Designing a minibinder against a viral pyrimidine 5'-nucleotidase: what each change did

The target is a pyrimidine 5'-nucleotidase from a viral metagenome, an enzyme of the family that removes phosphate from pyrimidine nucleotides. The site poses a mixed chemical problem. Greasy side chains (phenylalanine, leucine, isoleucine) offer something to bury, but lysines, glutamines and asparagines sit among and around them. A binder has to cover the grease without stranding polar groups or putting the wrong charge in the wrong place. The structures and the binding outcomes below were all computed with a model, not measured, so whether any of these designs really binds is unknown.

Target sequence: MNYIFDLDFTLYSNYDINKSTDTKFYKSFKEKQFLNKLLNQLKLKNKLYIFSNGNKNHVDYVIKKMKMKTLFEDTANRDEYSKFPKPDIRAYKYVIKKFKLDKNIETFFFEDTIENLETAKKMGWVTVFINNDKISKKKLERYNFIDYKFSCIEQALIFLINKFDNK

Starting binder, 86 residues: MLVSFKEFEKNPELLKEKIEEYKELAKKNPAYKFFYKFLSSVKIKNSGKQMVRLYDEGKERAKKHPEMLEDIFDILLELLKGRKNV

The predicted pose of the binder on its target:
């Protein structure tokens, strides 16, 4: 299967970083060893991608500091879709072409921004919400385009590996 | 914390192996009593929700016992692989 991840506040959370200054923010990025072990296991049977609204320098810096560069088949950043970032459908069509996604292979999309998941659902992707902002379950029930909901990326990967990769 | 019973039906020796490891470690470091007692109480059927609960509860306990964090992750990774004990 294809697994596409947003980067910011999806592959790390508010607890992983210091946002008080830009310098402290970028100095906070480091390897999340358990996350990287989960991603390595997922990669054994699947292809992993990053689909970010961050610019190229930001994406490249963060994946380097988190030691994730070799985990992903390809990445996409804001500089590639310029005026049409997520949730604009043109960004999704761009990454389908760039990543050479096969329409016959299921695609999972992980995001912390609800509007970006709505467009992903329209593309026929399985939508996985990472609830970094701790939105209540009652508020989330109204979004019928969210297929899975988790509090962090590690929970999502534990659940989905168990459900789909152990068979 | 509850471990998936369905996964231990596929790999029944995995849970037994980890319980024995933690029993031996607990002889020298009582902090490991949490793990073998927790795993020994597992009697429910497998779900991904229970594995997520193992992760959440293990992380919380690791705040006071950071030396256990690697063991928690190793248990989860082994359970996710579904491997049999050799």
């Amino acid at each position: 299967m294809n697994y596409i991840f947003d980067l910011d506040f999806t592959l790390y959370s508010n607890y992983d970083i210091n946002k008080s200054t830009d310098t402290k923010f970028y100095k906070s990025f480091k390897e999340k060893q358990f996350l990287n072990k989960l991603l390595n296991q997922l990669k054994l049977k699947n292809k992993l991608y990053i689909f970010s609204n961050g610019n190229k320098n930001h994406v490249d810096y963060v994946i380097k500091k988190m030691k994730m560069k070799t985990l992903f088949e390809d990445t996409a950043n804001r500089d590639e879709y310029s005026k049409f970032p997520k949730p604009d459908i043109r960004a999704y069509k761009y990454v389908i072409k760039k990543f050479k996604l096969d329409k016959n292979i299921e695609t999972f999309f992980f995001e912390d921004t609800i509007e970006n998941l709505e467009t992903a659902k329209k593309m026929g992707w399985v939508t996985v919400f990472i609830n970094n902002d701790k939105i209540s379950k009652k508020k989330l029930e109204r979004y019928n385009f969210i297929d899975y909901k988790f509090s962090c990326i590690e929970q999502a990967l534990i659940f989905l590996i168990n459900k789909f990769d152990n068979k | 914390m509850l471990v998936s019973f369905k996964e231990f039906e596929k790999n029944p020796e995995l849970l037994k192996e980890k319980i024995e490891e933690y029993k031996e470690l607990a002889k020298k470091n009582p902090a490991y009593k949490f793990f073998y007692k927790f795993l020994s109480s597992v009697k429910i059927k497998n779900s991904g929700k229970q594995m997520v609960r193992l992760y959440d509860e293990g992380k919380e306990r690791a705040k006071k016992h950071p030396e256990m964090l690697e063991d928690i992750f190793d248990i989860l990774l082994e359970l996710l692989k579904g491997r049999k004990n050799v």

In the starting model, two binder helices did most of the work. Helix 4 placed Met51, Val52, Tyr55 and Asp56 against target residues Gln155, Ile158 and Asn162, with Tyr55 also reaching Phe34 and Glu154. Helix 5 placed Phe73, Leu76 and Leu77 on target Phe34, and Leu80 on Ile158, Ile161 and Asn162. Each candidate below was built on the best design so far, which I call the baseline.

1. In the variant with arginine 53 to lysine and phenylalanine 73 to glutamate, the binder's predicted hold on the target was stronger, so both changes were carried forward. Residue 53, on helix 4, had no steady contact with the target before or after. Residue 73, on helix 5, lay against target Phe34 as phenylalanine and still did as glutamate. One possible reason is that an acid suits a site edge that has target Lys37 in the neighborhood, though no direct pairing was modelled. The two changes came together, so neither can be given the credit alone.

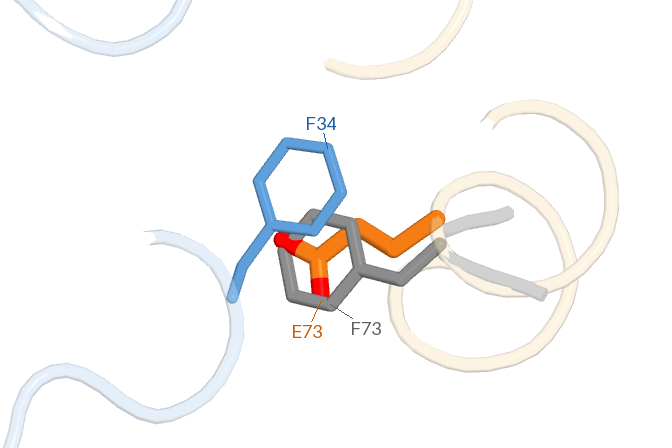
Close-up of phenylalanine 73 to glutamate near target Phe34, with the old side chain in gray, the new one in orange and the target in blue. Each close-up shows one of several predicted models, with close polar atoms joined by dashes; some don't hold up in repeat predictions, and the text doesn't count them.

2. The model suggested that lysine 49 to valine and asparagine 85 to aspartate left affinity for the target much lower than before, and the baseline stayed put. Lys49, on helix 4, had only grazed target Phe159, and Asn85, in the tail loop, had no lasting contact. The model could not place either new side chain reliably. Contacts this thin do not explain so large a predicted drop, and the pair cannot be separated here.

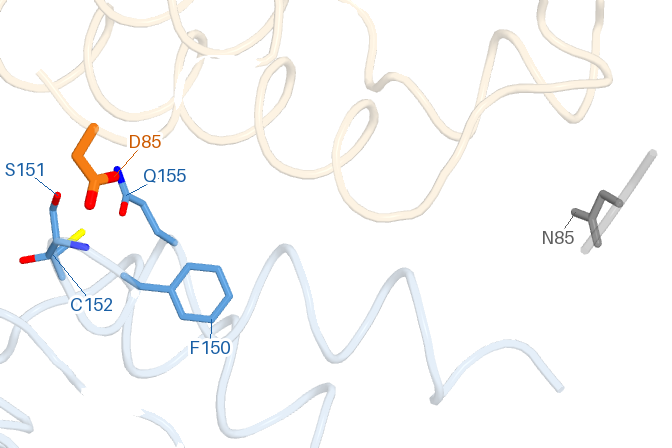
Close-up of asparagine 85 to aspartate, the variant laid onto the earlier design's pose, with target Phe150, Ser151, Cys152 and Gln155.

3. Provided serine 47 to leucine and methionine 51 to threonine were present, the binder's hold on the target was predicted to loosen, and the baseline was kept. Both residues sit on helix 4 and face target Asn162. Met51 lay firmly against it, while Ser47 made only slight contact. Neither replacement had a dependable position in the model. Threonine is shorter than methionine and may not have filled the same space, but leucine 47 could have contributed as well.

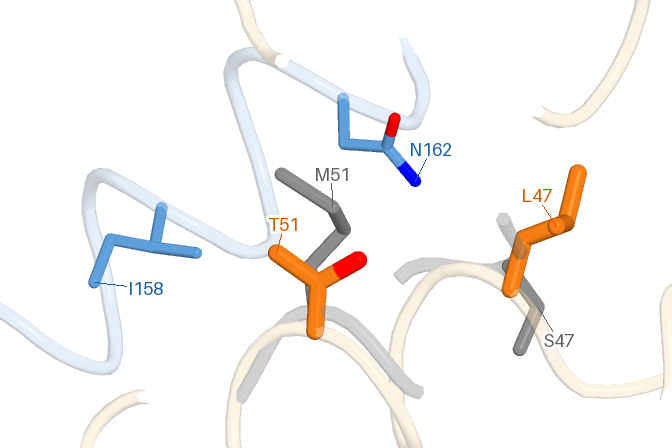
Close-up of serine 47 to leucine and methionine 51 to threonine, with target Ile158 and Asn162.

4. With lysine 37 to asparagine and glutamine 50 to methionine, the binder appeared to bind the target much more tightly in the model, and the pair joined the baseline. Neither residue, on helices 3 and 4 respectively, met the target before or after. The new contacts appeared elsewhere: binder Lys6 settled against target Asn162 and hydrogen-bonded to the backbone of target Lys163, while binder Ser47 hydrogen-bonded to Asn162. The effect was therefore presumably indirect, and the contacts do not show how it was passed along or which change mattered more.

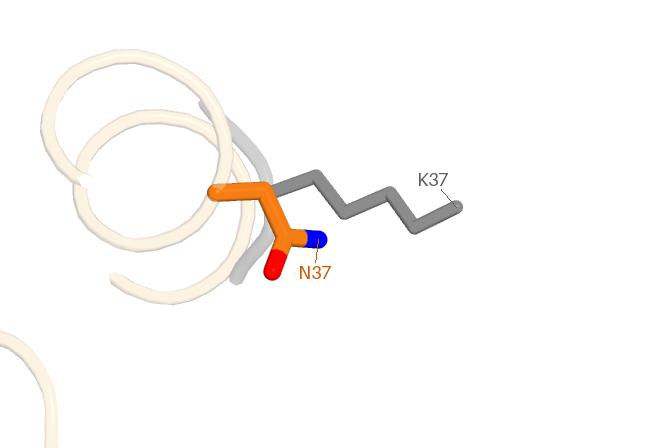
Close-up of lysine 37 to asparagine, with no target residue near enough to be drawn.

5. In the leucine 80 to histidine variant, the binder's predicted hold on the target was far weaker, so leucine stayed in the baseline. Leu80, near the end of helix 5, had been buried against target Ile158, Ile161 and Asn162, and its backbone had hydrogen-bonded to target Asn166. The histidine could not be positioned with confidence. The likely problem is that histidine is more polar than leucine and a poorer match for two isoleucines.

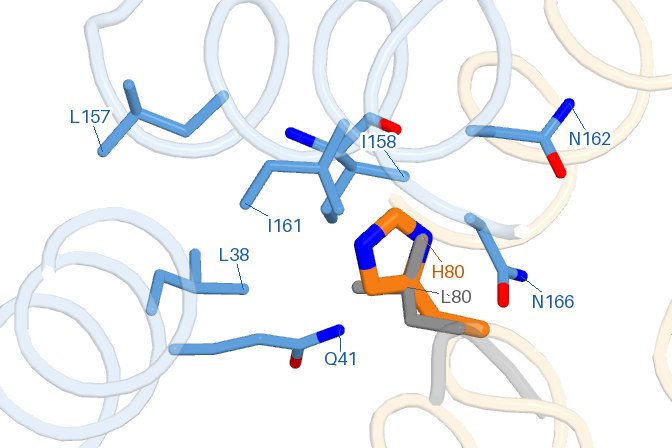
Close-up of leucine 80 to histidine, with target Ile158, Ile161, Asn162 and Asn166 among the residues drawn.

6. The model suggested that glutamate 20 to lysine left affinity for the target about where it was, and the baseline was not changed. Residue 20 is on helix 2 and had no steady contact with the target in either form. Even a full reversal of charge would be expected to matter little at a position that does not meet the target.

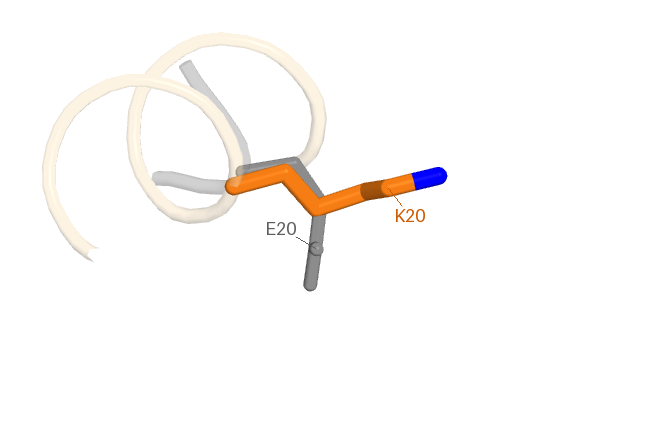
Close-up of glutamate 20 to lysine, with no target residue near enough to be drawn.

7. Provided phenylalanine 35 to leucine was present, the binder's hold on the target was predicted to tighten, and leucine 35 entered the baseline. Residue 35, on helix 3, did not touch the target in either form. Elsewhere, binder Met51 now also lay against target Ile158, and Leu76 moved from Ile158 to Phe34, while Lys6 lost its packing on Asn162. Leucine is smaller than phenylalanine, which may have let the helices settle a little differently, but the contacts do not prove it.

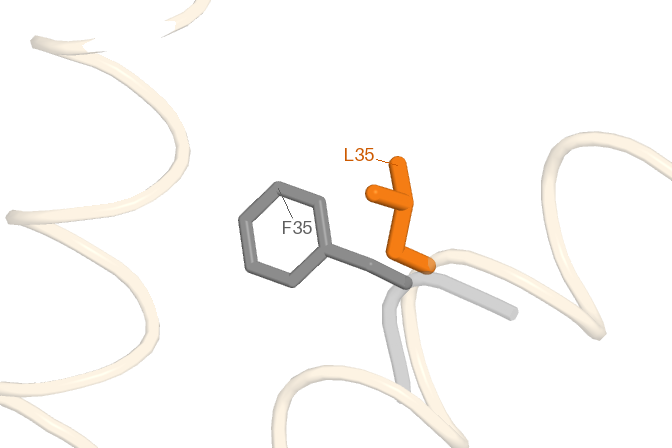
Close-up of phenylalanine 35 to leucine, with no target residue near enough to be drawn.

8. With lysine 6 to leucine and leucine 77 to tyrosine, the binder appeared to bind the target much less tightly in the model, and neither change was kept. Lys6, on helix 1, had hydrogen-bonded to the backbone of target Lys163 and rested on Asn166; leucine kept only the second contact. Leu77, on helix 5, had covered target Phe34, Lys37 and Leu38, whereas the tyrosine met only Lys37. Leu80 also lost a backbone hydrogen bond to target Gln41. A leucine side chain cannot hydrogen-bond, which accounts for one loss, but the share of each change is unknown.

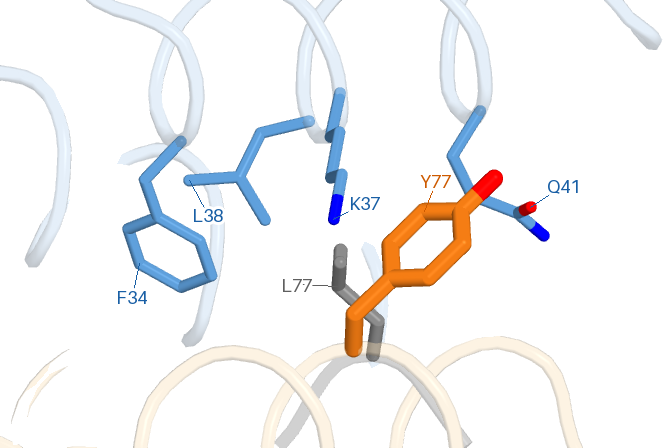
Close-up of leucine 77 to tyrosine, with target Phe34, Lys37, Leu38 and Gln41.

9. In the variant with lysine 6 to glutamate and leucine 76 to glutamine, the binder's predicted hold on the target was far weaker, and the baseline stood. Lys6 had held the same hydrogen bond to the backbone of Lys163 and the same contact with Asn166, and Leu76, on helix 5, had covered target Phe34. Neither new side chain had a trustworthy placement. Glutamine is a polar stand-in for a greasy residue facing a phenylalanine, which probably hurt, but the charge reversal at residue 6 may have hurt too.

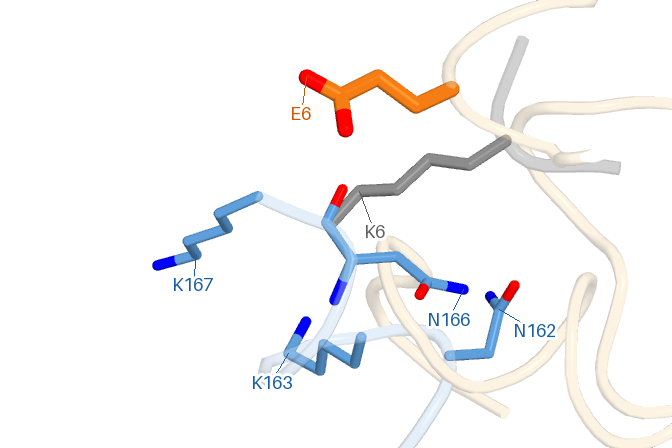
Close-up of lysine 6 to glutamate, the variant laid onto the earlier design's pose, with target Asn162, Lys163, Asn166 and Lys167.

10. The model suggested that asparagine 85 to lysine left affinity for the target roughly where it was, so the baseline carried on as before. This tail residue had no steady contact with the target either way, so adding a positive charge there had little to act on.

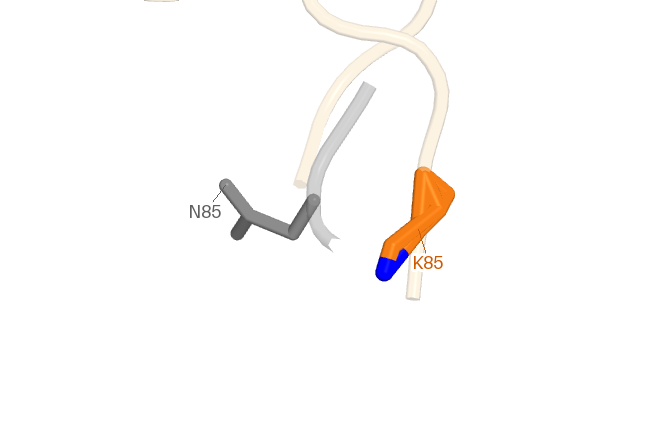
Close-up of asparagine 85 to lysine, the old binder laid onto the new pose, with no target residue near enough to be drawn.

11. Provided alanine 26 to serine was present, the binder's hold on the target was predicted to stay about the same, and the change was not adopted. Residue 26 lies on helix 2, away from the target in both forms. The swap adds a single small hydroxyl, and no contact with the target depended on it.

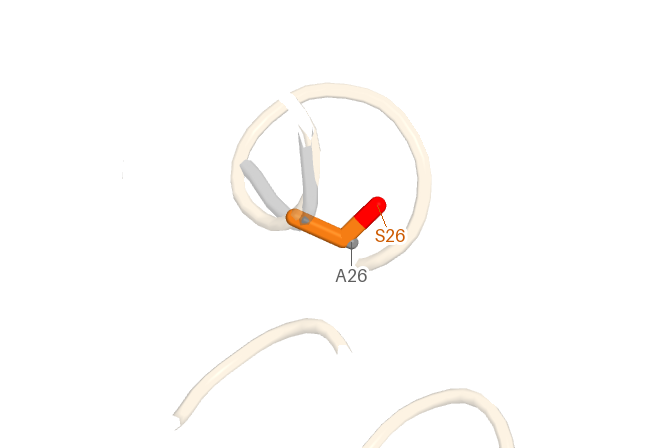
Close-up of alanine 26 to serine, with no target residue near enough to be drawn.

12. With leucine 77 to glutamate, the binder appeared to bind the target far less tightly in the model, and leucine was retained. This was a single change, so the predicted loss belongs to residue 77. Leu77 had covered target Phe34, Lys37 and Leu38, and the glutamate had no reliable position. A charged side chain is a poor partner for Phe34 and Leu38, and having Lys37 close by evidently did not make up for that.

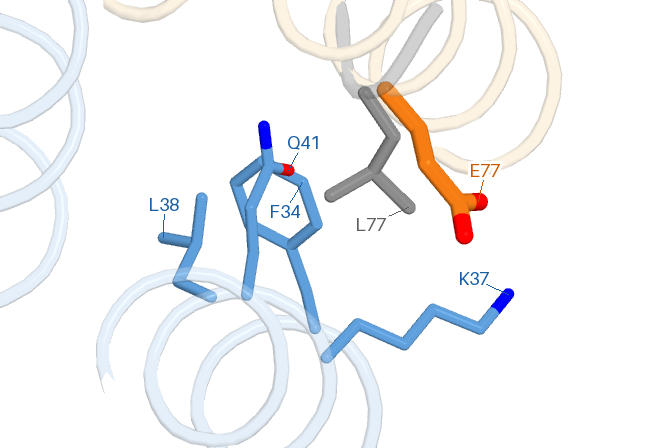
Close-up of leucine 77 to glutamate, with target Phe34, Lys37, Leu38 and Gln41.

13. In the glutamate 73 to leucine variant, the binder's predicted hold on the target was far weaker, so glutamate remained in the baseline. The leucine still lay against target Phe34, as the glutamate had. The losses were elsewhere: Lys6 no longer hydrogen-bonded to the backbone of Lys163, Met51 left Ile158, and Leu77 left Leu38. Losing the acid's negative charge at the edge of the site is a plausible cause, and this single change supports glutamate at 73 in the present design.

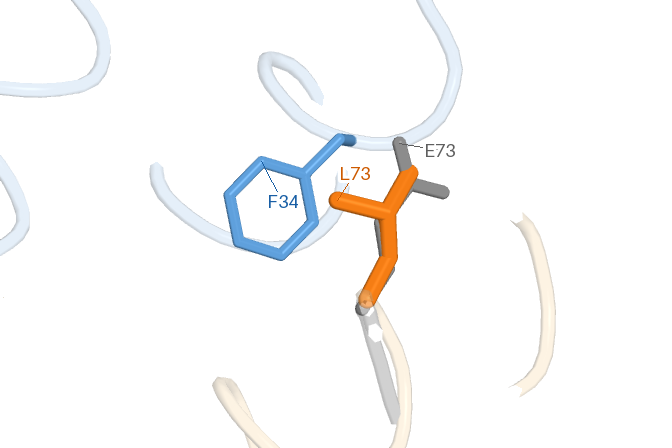
Close-up of glutamate 73 to leucine, with target Phe34.

14. The model suggested that serine 47 to histidine and glycine 82 to glutamine left affinity for the target much lower than before, and the baseline held. On paper the contacts looked respectable. Histidine 47 kept the hydrogen bond to target Asn162, and glutamine 82, in the loop after helix 5, gained one to the backbone of Asn166, which the glycine had only brushed. Against that, Lys6 lost its hydrogen bond to the backbone of Lys163. Both new side chains are bulkier, which may have disturbed the fit, but the contacts alone do not account for the size of the drop.

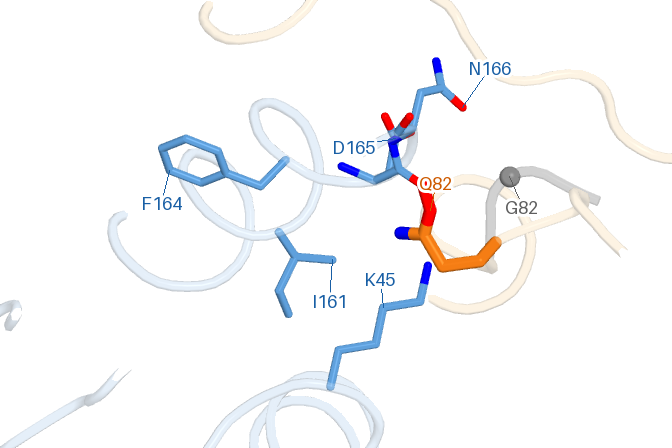
Close-up of glycine 82 to glutamine, with target Ile161, Asp165 and Asn166 among the residues drawn.

15. Provided tyrosine 55 to asparagine was present, the binder's hold on the target was predicted to loosen greatly, and tyrosine was kept. Tyr55, on helix 4, had touched target Phe34, Glu154, Gln155 and Ile158 all at once. The asparagine could not be placed with any certainty. It is small and polar and has no aromatic ring, so it probably could not cover the same ground.

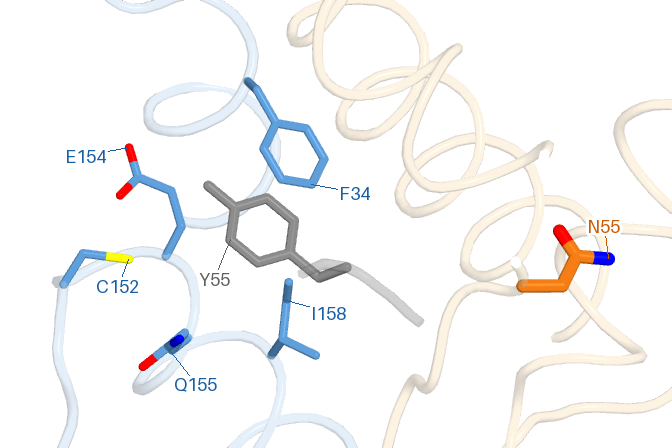
Close-up of tyrosine 55 to asparagine, the variant laid onto the earlier design's pose, with target Phe34, Glu154, Gln155 and Ile158 among the residues drawn.

16. With valine 52 to serine, the binder appeared to bind the target far less tightly in the model, and valine stayed. Val52, one helical turn before Asp56, had rested on target Gln155 and Phe159; the serine only skimmed them. Tyr55 picked up a contact with target Cys152, which did not compensate. Serine is smaller and more polar, so it likely gave Phe159 too little greasy surface.

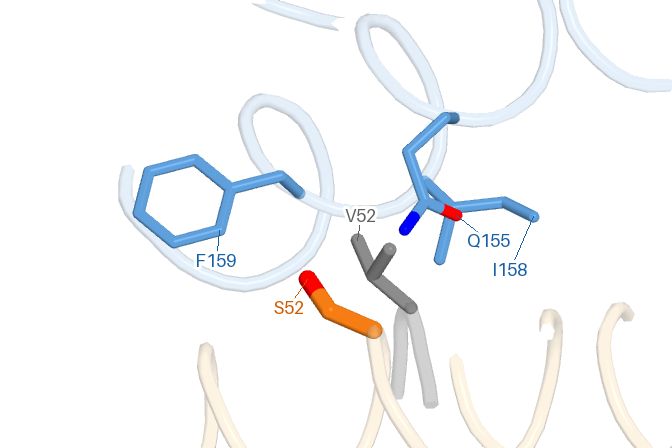
Close-up of valine 52 to serine, with target Gln155, Ile158 and Phe159.

17. In the leucine 79 to valine variant, the binder's predicted hold on the target was weaker, and the baseline was left as it was. Leu79, on helix 5, had made only marginal contact with target Asn166, and the shorter valine made none that lasted. Its neighbor Leu80 also lost the backbone hydrogen bond to target Gln41. The smaller side chain may have shifted the end of the helix slightly, though that remains a guess.

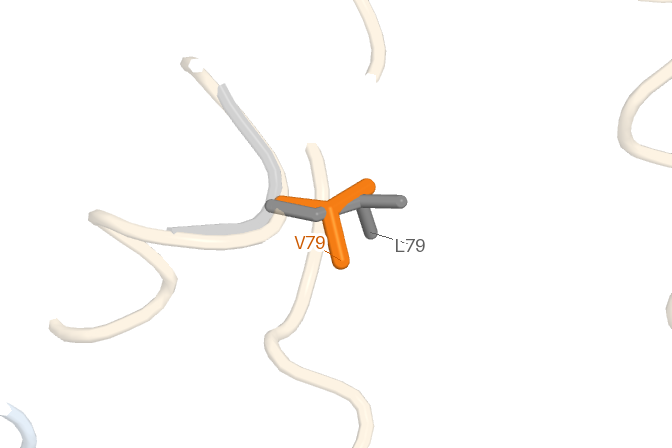
Close-up of leucine 79 to valine, with no target residue near enough to be drawn.

The overall best was therefore the design from candidate 7, predicted to bind far better than the start. It carries phenylalanine 35 to leucine, lysine 37 to asparagine, glutamine 50 to methionine, arginine 53 to lysine and phenylalanine 73 to glutamate.

Final binder: MLVSFKEFEKNPELLKEKIEEYKELAKKNPAYKFLYNFLSSVKIKNSGKMMVKLYDEGKERAKKHPEMLEDIEDILLELLKGRKNV

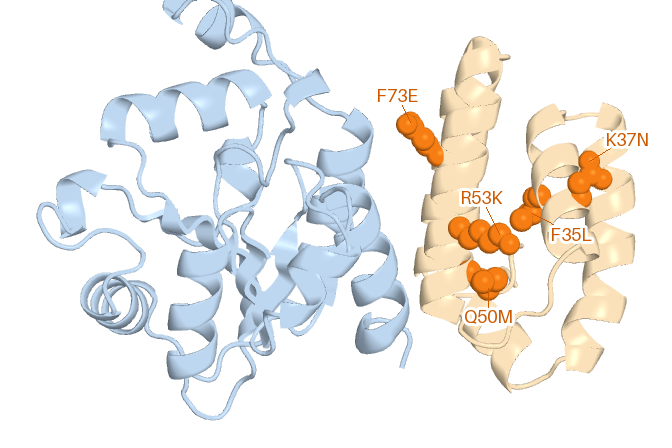
The whole final complex, with the target in pale blue, the binder in pale orange and the side chains that differ from the start as orange spheres.

What does this target want from a binder? The predictions favor a greasy core on helices 4 and 5. Leucine at 77 and 80, valine at 52 and tyrosine at 55 each have a single change behind them, and each more polar replacement was predicted to cost a great deal. Together they cover target Phe34, Leu38, Ile158, Phe159 and Ile161. Leucine at 76 and methionine at 51 look right for the same reason, but they were only changed alongside other residues, so that advice is softer.

Around that core, the predictions favor selected polar groups. Glutamate at 73 was preferred over leucine even though both touched Phe34. Lysine at 6, reaching the backbone of target Lys163, and serine at 47, bonded to Asn162, also look worth keeping, although neither was tested alone. Asp56, hydrogen-bonded to target Gln155, was never varied.

The main things to avoid are polar or charged side chains at the greasy core positions and the assumption that one more hydrogen bond must help, since candidate 14 gained one and still fell. Positions away from the target need testing, not guessing: 20 and 26 were tolerant, while leucine at 35 and the pair at 37 and 50 improved the prediction without touching the target at all.